# Nanobody designs against a Gossypium RNase H type-1 domain-containing protein

The target was an RNase H type-1 domain-containing protein from Gossypium (cotton), and the sequence used may represent just one domain of it. Everything said here about structures and binding outcomes comes from computation rather than measurement.

Target sequence: MSSKWLPPERAVVKINFDATFKQNLHQSCSSFVIRNDLGLVMGSGLILNSNVADAFSSEALACLQTLTFAKEMGLS

Starting binder, a 121-residue nanobody (VHH): QVQLVESGGGLVQPGGSLRLSCAASGITFSSYSMGWYRQAPGKQRELVARSLSSGRTNYADSVKGRFTISRDNDKSTVYLQMNSLKPEDTAVYYCNIIAVDLRLGILFHSWGQGTQVTVSS

The two are predicted to dock like this:
Amino acid sequence: MSSKWLPPERAVVKINFDATFKQNLHQSCSSFVIRNDLGLVMGSGLILNSNVADAFSSEALACLQTLTFAKEMGLS
Amino acid sequence: QVQLVESGGGLVQPGGSLRLSCAASGITFSSYSMGWYRQAPGKQRELVARSLSSGRTNYADSVKGRFTISRDNDKSTVYLQMNSLKPEDTAVYYCNIIAVDLRLGILFHSWGQGTQVTVSS
Repeated sequence: MSSKWLPPERAVVKINFDATFKQNLHQSCSSFVIRNDLGLVMGSGLILNSNVADAFSSEALACLQTLTFAKEMGLS
Repeated sequence: QVQLVESGGGLVQPGGSLRLSCAASGITFSSYSMGWYRQAPGKQRELVARSLSSGRTNYADSVKGRFTISRDNDKSTVYLQMNSLKPEDTAVYYCNIIAVDLRLGILFHSWGQGTQVTVSS
């Protein structure tokens, strides 16, 4: 038997995303963490990326991956 | 829509200092990364400094030790303190934001209109 989970009417979460970019390799590593209003981690991730053009692209990609993860968790 | 308001540019002599500021307004962000790029005439736009969502900072090698980026999260504002300015720092400096709003389910980015920094005797 599974419990029915309902999203909170006011989702108060804090999100951090970060990217490290290696220009000579056209690679980046995206990282992110999502915490609730009590500071407890609700989810986190690390993603290696290839074929990344520049530092701006690496940041945008990390942000997009974080949003995608949050949507999969039902936070948006 | 997000608006970026840049200020602090101008004309300064070599060895001088300027402080740029960039405020983001229009919406409340769940998370954001902000920073500065610059473009000199005839050159491609290049990263100068970035304050990442995690609190980590990233600098171009050409400005390390001379420029310091900082942010005020309460005001959604970043600052670029530019010390020991050189003629090669002459460029239009652009503020940039990359942000997510979870309530709207969107990612967005925006560029400021730019502020001129000229280092000349």

Residues are numbered sequentially along each chain, not by an antibody scheme. The target site comprised strand residues V13 and I15 through A19; helical residues A55, F56, E59, A60, C63, L64, T66, L67, A70 and K71; and loop residues L75 and S76. In the starting model, the binder's CDR1 and CDR2 lay along the strand, CDR3 covered the helical surface, and framework residues Y37 and W111 met target F56.

Each design was made from, and compared with, the best one so far, called the reference. All mutations were in the binder.

Design 1. S30L and S31Y changed CDR1, where S30 grazed target I15, while S31 hydrogen-bonded to the I15 backbone and rested against I15 and F17. For binding to the target, the pair was predicted to be strongly detrimental. No reliable binding arrangement emerged. Two bulky side chains may have crowded a loop that lay close to the target strand.

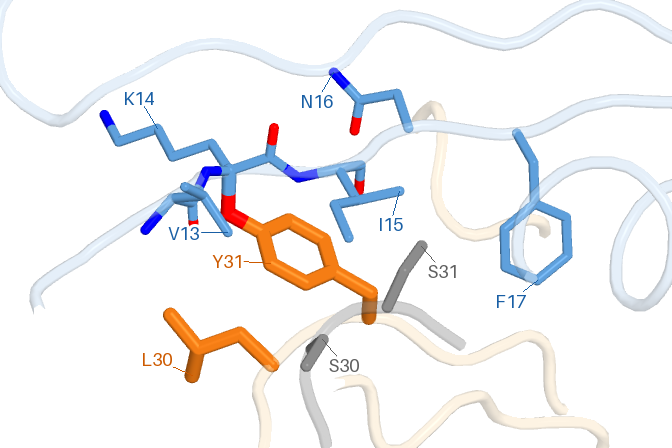
S31Y and S30L near target I15 and F17, with old side chains in gray, new ones in orange and target residues in blue. Each close-up shows one of several predicted models, with close polar atoms joined by dashes; only those that persist from model to model count as bonds in the text.

Design 2. S30T was combined with I106R in CDR3. The old residues made only glancing contact with target I15 and L67, respectively. The pair rendered the binder more potent in the prediction, and this design became the reference. T30 now packed against I15, R106 still only brushed L67, and binder L52 lost its contact with target D18. Threonine's extra methyl group plausibly suited the hydrophobic I15, although neither mutation was tested alone.

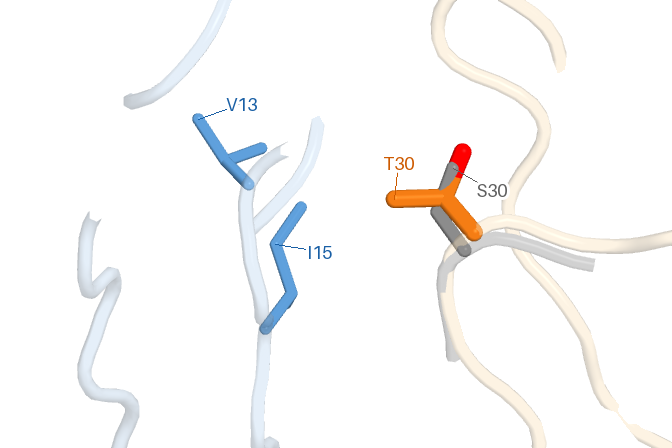
S30T beside target V13 and I15.

Design 3. S31Q and Y32T replaced the serine that bonded to and packed against the target strand at I15, and a tyrosine that skimmed F17. The computed verdict was a large loss in affinity. Q31 hydrogen-bonded to the backbone of V13 and I15 but lacked serine's packing, T32 made no lasting contact, and binder T30 came away from I15. The extra hydrogen bond apparently could not make up for a looser fit of CDR1.

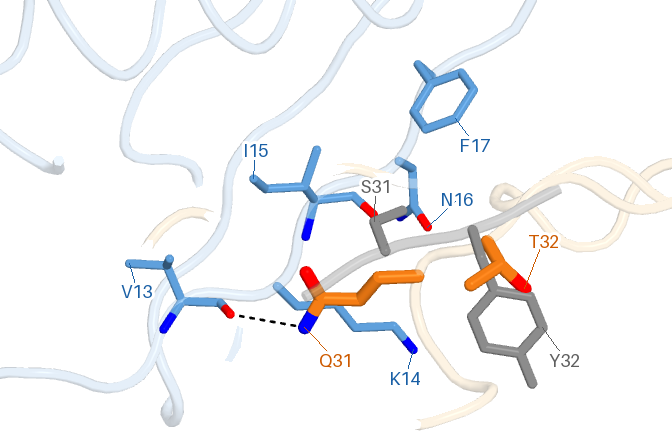
S31Q and Y32T along the target strand from V13 to F17.

Design 4. Y32F removed the hydroxyl from the ring that skimmed target F17, and G105I replaced a CDR3 glycine whose backbone hydrogen-bonded to target K71. The variant was predicted to associate far less readily than the reference. Its position on the target was uncertain. Glycine can adopt backbone angles that branched isoleucine cannot, so G105I was the likelier cause, but the two were not separated.

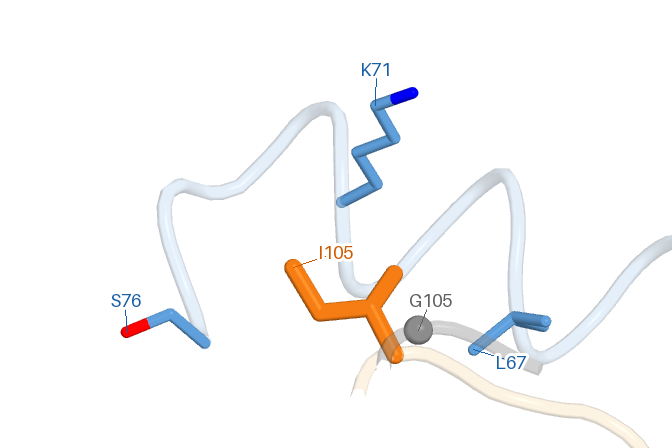
G105I near target L67, K71 and S76.

Design 5. S53Y and L102M altered CDR2 and CDR3. S53 had leaned on target F17 and hydrogen-bonded to its backbone, and L102 had packed against I15 and S76. With these mutations, the binder was expected to hold the target much less firmly. The complex could not be modelled with confidence. Tyrosine may have been too large for the space beside the strand, and flexible methionine may have fitted less snugly than leucine.

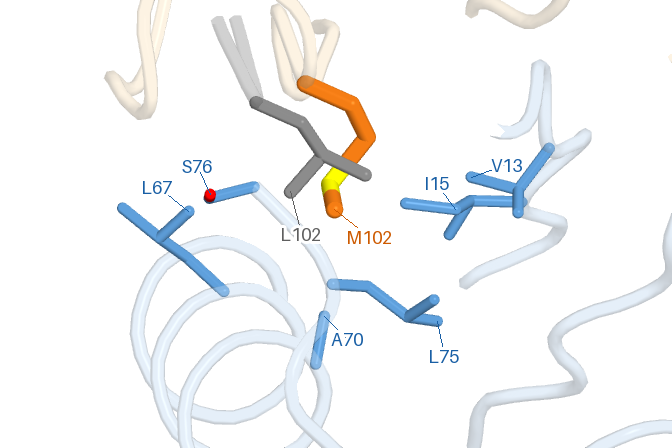
L102M among target I15, L67, A70, L75 and S76.

Design 6. N58M changed a CDR2 residue that had no consistent contact with the target. The mutation was computed to be highly detrimental to binding. No dependable pose was found, and the contacts did not explain why. Since this was a single mutation, it showed that a position outside the contact surface could still matter.

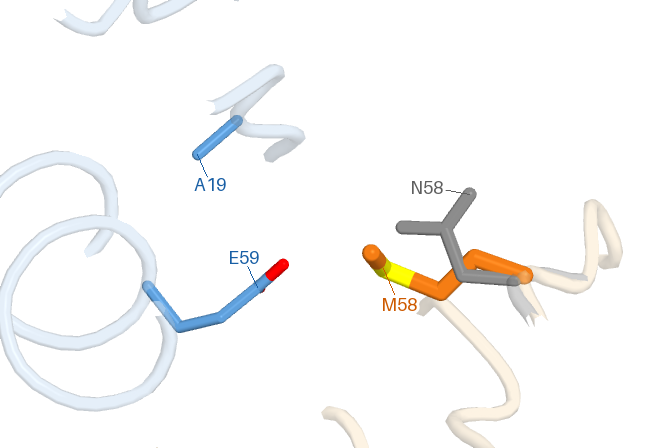
N58M, laid onto the reference pose, with target A19 and E59.

Design 7. S54V and L102E replaced a serine lying against target N16 and the leucine lying against I15 and S76. The modelled binder was far less potent than the reference. It had no well-defined placement on the target. Glutamate would have put a charge beside hydrophobic I15, and valine would have removed a hydroxyl from a polar stretch of the strand, so either could have been responsible.

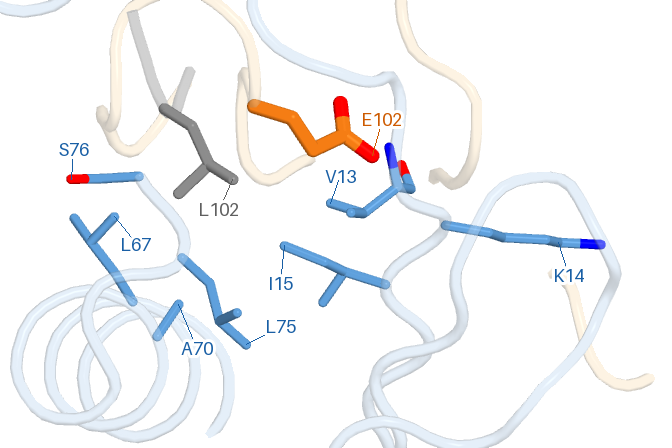
L102E facing target V13, I15, L67, A70 and L75.

Design 8. V100I added one carbon to a CDR3 side chain that, in the reference, packed against target L67. The prediction read as a gain in affinity, and the design became the reference. I100 reached F17, C63 and T66 as well as L67, and binder L52 regained its contact with D18. The slightly longer side chain probably filled a largely hydrophobic space between the target's strand and helix. Here the gain could be assigned to one mutation.

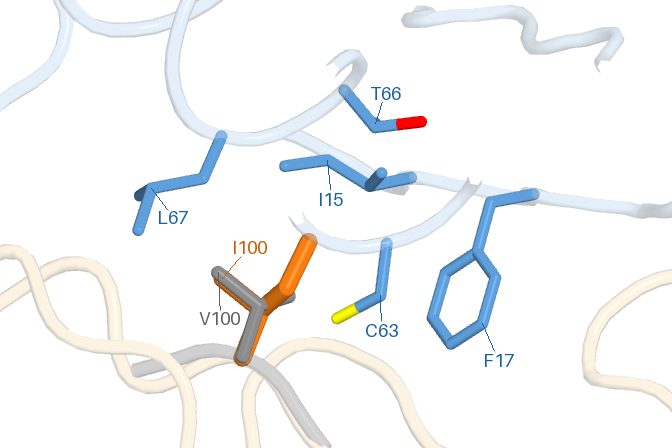
V100I with target I15, F17, C63, T66 and L67.

Design 9. S53H and G105D replaced two small hydrogen-bonding residues: S53, which lay against target F17 and bonded to its backbone, and G105, whose own backbone bonded to K71. In the calculation, this variant associated much less readily than the reference. No convincing complex resulted. Aspartate might have paired with K71, but any such benefit seemed outweighed by the loss of glycine's flexibility, the bulk of histidine, or both.

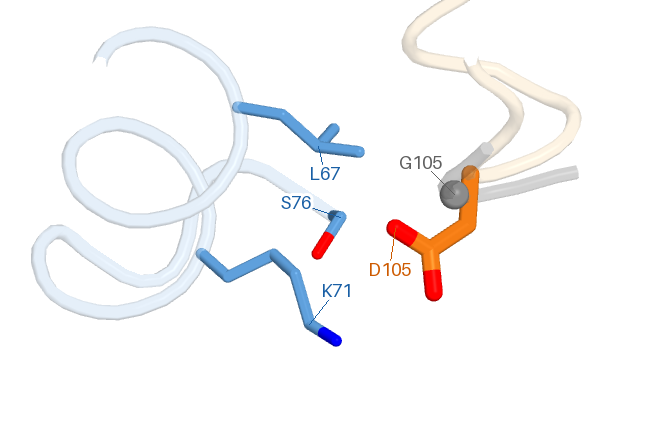
G105D near target L67, K71 and S76.

Design 10. L52G and S54D both changed CDR2. L52 had rested on target D18, while S54 had hydrogen-bonded to D18 and touched N16. With this pair, the binder was predicted to hold the target far more weakly. Its binding geometry was unresolved. Glycine removed a packing side chain, and aspartate placed a negative charge where D18 would probably have repelled it.

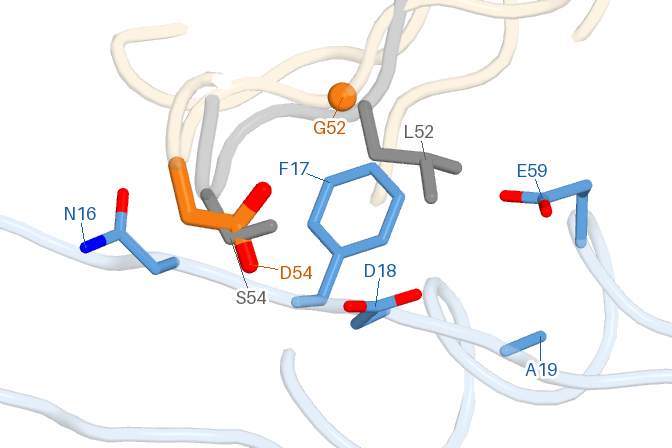
S54D and L52G, laid onto the reference pose, near target N16, F17 and D18.

Design 11. N96Y and L107H changed CDR3, where N96 had contacted target F56 and L107 had contacted C63 and L64. For binding, the combination was predicted to be beneficial, and it became the reference. Y96 kept the F56 contact and added a hydrogen bond to E59, while H107 lay against L64 and L67. Elsewhere in the binder, S33 gained a hydrogen bond to E59, and R50 gained a salt bridge to D18 and a hydrogen bond to the A19 backbone. Binder L47 lost contact with A55, and S53 let go of F17. Tyrosine's ring and hydroxyl seemed well matched to neighboring aromatic and acidic target residues, but the gain could not be divided between the two mutations.

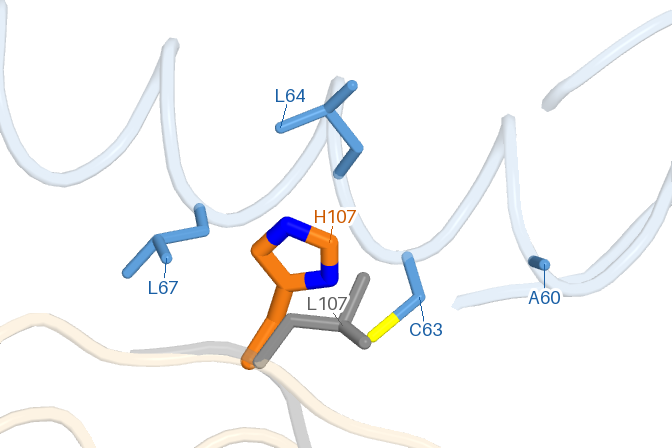
L107H against target A60, C63, L64 and L67.

Design 12. S31K and S33Y enlarged two CDR1 serines. S31 had packed against target I15 and bonded to its backbone, and S33 had touched F17 and bonded to E59. The pair left the binder less potent in the prediction. The nanobody took up a different pose, with K31 making no steady contact and Y33 lying against F56, S57 and A60. The larger side chains probably could not fit where the serines had held CDR1 to the strand.

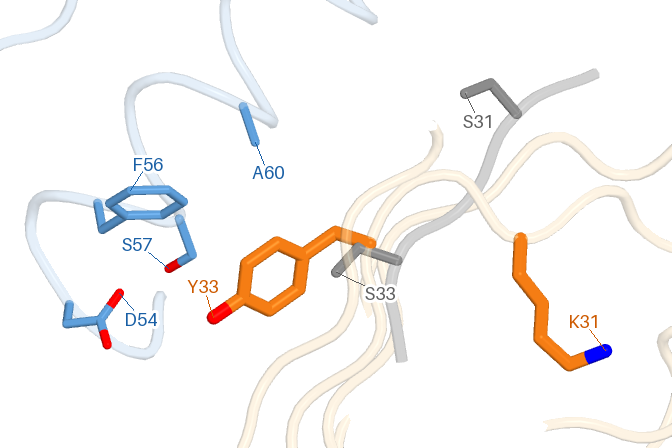
S33Y and S31K, with the reference binder laid onto the variant's pose, near target D54, F56, S57 and A60.

Design 13. L52R and L102I replaced one leucine resting on target D18 and another nestled against I15, L75 and S76. The computed result pointed to a loss in affinity. R52 kept the D18 contact and added a salt bridge, but I102 touched only S76. Binder S53 and S54 also left N16, with S53 returning to F17. The salt bridge apparently did not compensate for the shift in CDR2 and the hydrophobic contacts lost by the differently branched isoleucine.

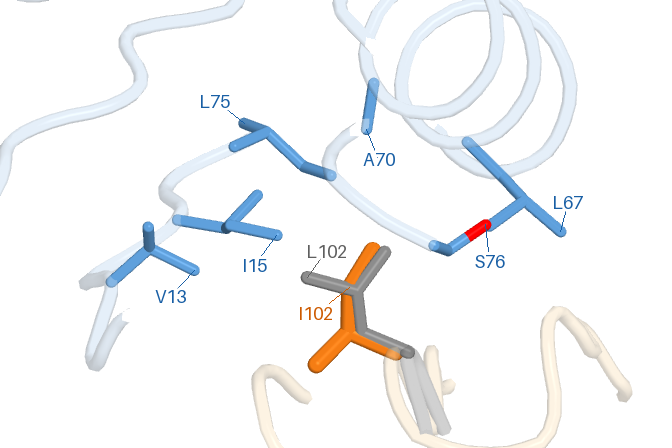
L102I with target I15, L75 and S76.

Design 14. S53N and L102M replaced the serine now hydrogen-bonded to target N16 and the leucine contacting I15, L75 and S76. This variant was expected to associate far less readily than the reference. N53 packed against N16 and F17 and bonded to the F17 backbone, while M102 touched I15, A70 and S76 but not L75. These exchanges looked modest and did not account for the size of the loss.

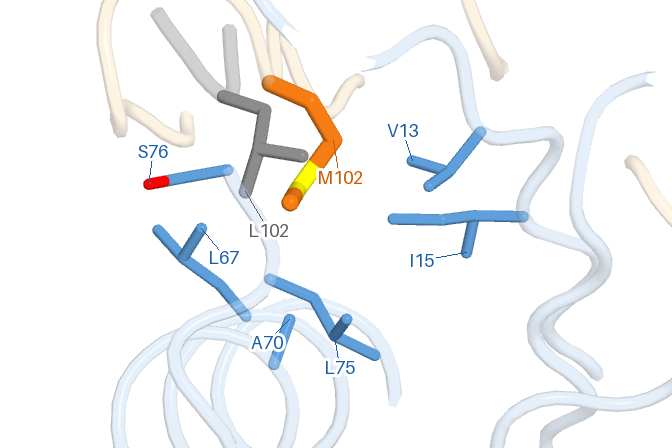
L102M near target I15, A70, L75 and S76.

Design 15. R50P and L102F changed CDR2 and CDR3. R50 had formed salt bridges with target D18 and E59 and bonded to the A19 backbone, and L102 had sat against I15, L75 and S76. With these mutations, the modelled binder held the target much less firmly. No trustworthy pose remained. Proline could supply none of arginine's polar interactions and may have distorted the binder's backbone, while phenylalanine may have been too large for leucine's niche.

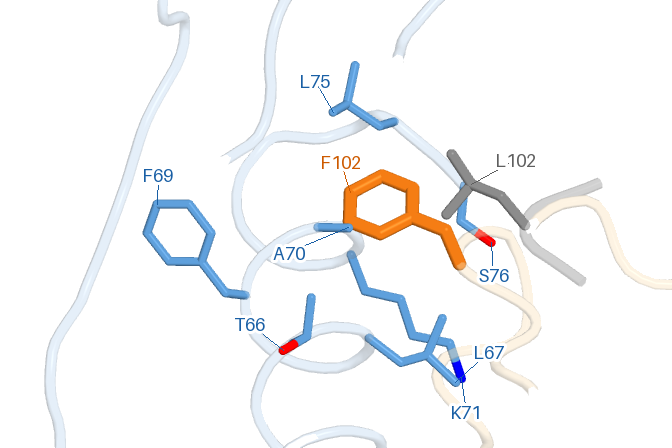
L102F, laid onto the reference pose, near target L67, A70, K71, L75 and S76.

Design 16. I98E and L102P both altered CDR3. I98 had occupied the middle of the interface, touching target F17, F56, E59, A60 and C63, and L102 had contacted I15, L75 and S76. The pair was predicted to be severely detrimental to binding. The binder could not be placed reliably. Glutamate would have buried a charge among mostly hydrophobic residues and next to acidic E59, and proline may have bent the loop.

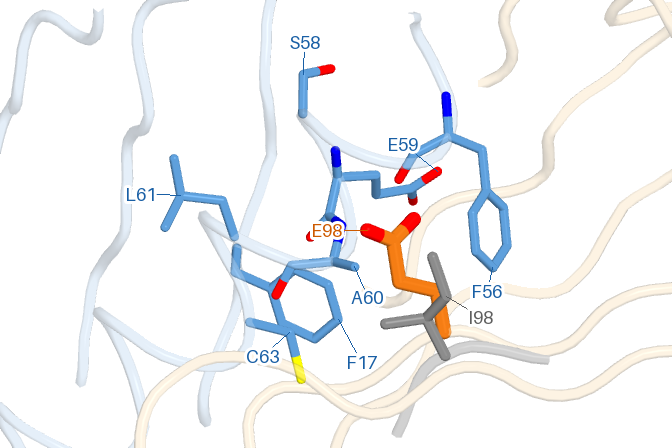
I98E, laid onto the reference pose, among target F17, F56, E59, A60 and C63.

Design 17. Y32H exchanged the CDR1 ring that skimmed target F17 for a smaller, more polar one. The binder was predicted to be about as potent as the reference, which was retained. H32 likewise only grazed F17, and binder S53 gained a hydrogen bond to the F17 backbone. This peripheral position seemed able to accommodate either ring.

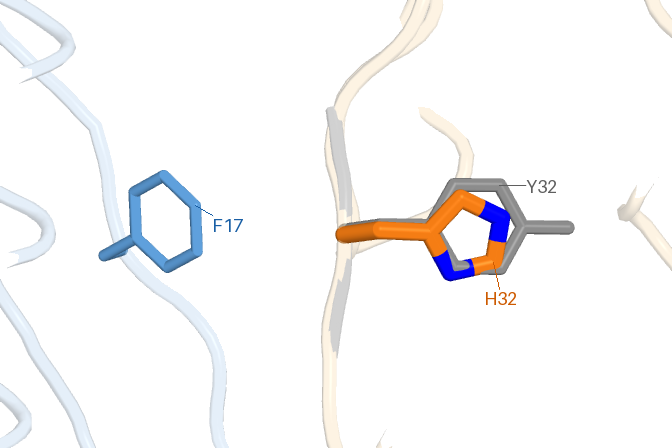
Y32H beside target F17.

The best design overall was design 11, carrying S30T, V100I, I106R, N96Y and L107H. It was predicted to bind far better than the starting nanobody, and its interface was modelled with confidence.

Final sequence: QVQLVESGGGLVQPGGSLRLSCAASGITFTSYSMGWYRQAPGKQRELVARSLSSGRTNYADSVKGRFTISRDNDKSTVYLQMNSLKPEDTAVYYCYIIAIDLRLGRHFHSWGQGTQVTVSS

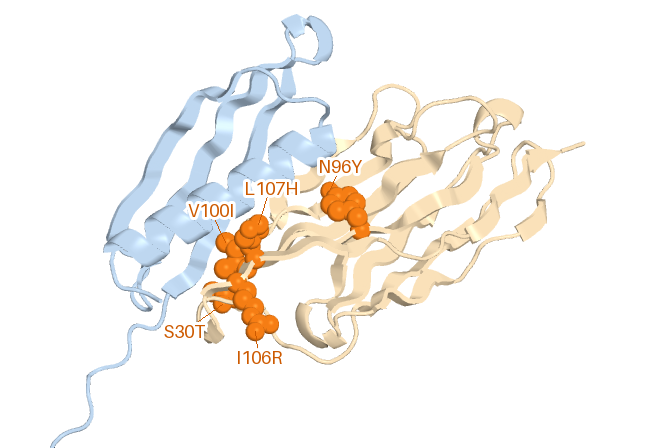
The whole final complex, with the target in pale blue, the binder in pale orange and side chains that differ from the start as orange spheres.

The predictions favored a hydrophobic CDR3 core on this target. Binder I98 and I100 bridged target F17 and the helical surface, with isoleucine preferred over valine at 100, and L102 covered I15, L75 and S76. Binder Y37, Y96, H109 and W111 surrounded target F56 with aromatic rings, and H107 lay on L64 and L67.

Around that core, the models favored polar partners for the target's acids: binder R50 for D18 and E59, and the hydroxyls of S33 and Y96 for E59. Along the target strand they favored small side chains, namely T30, S31, S53 and S54. They also favored keeping G105 beside target K71, and N58 despite its lack of steady contacts.

The predictions argued against bulk at binder positions 31, 33 and 53, acidic residues facing target D18 or the hydrophobic core, and replacing R50, L102 or G105. Those warnings all came from paired mutations, so the cost of each individual change remained an inference.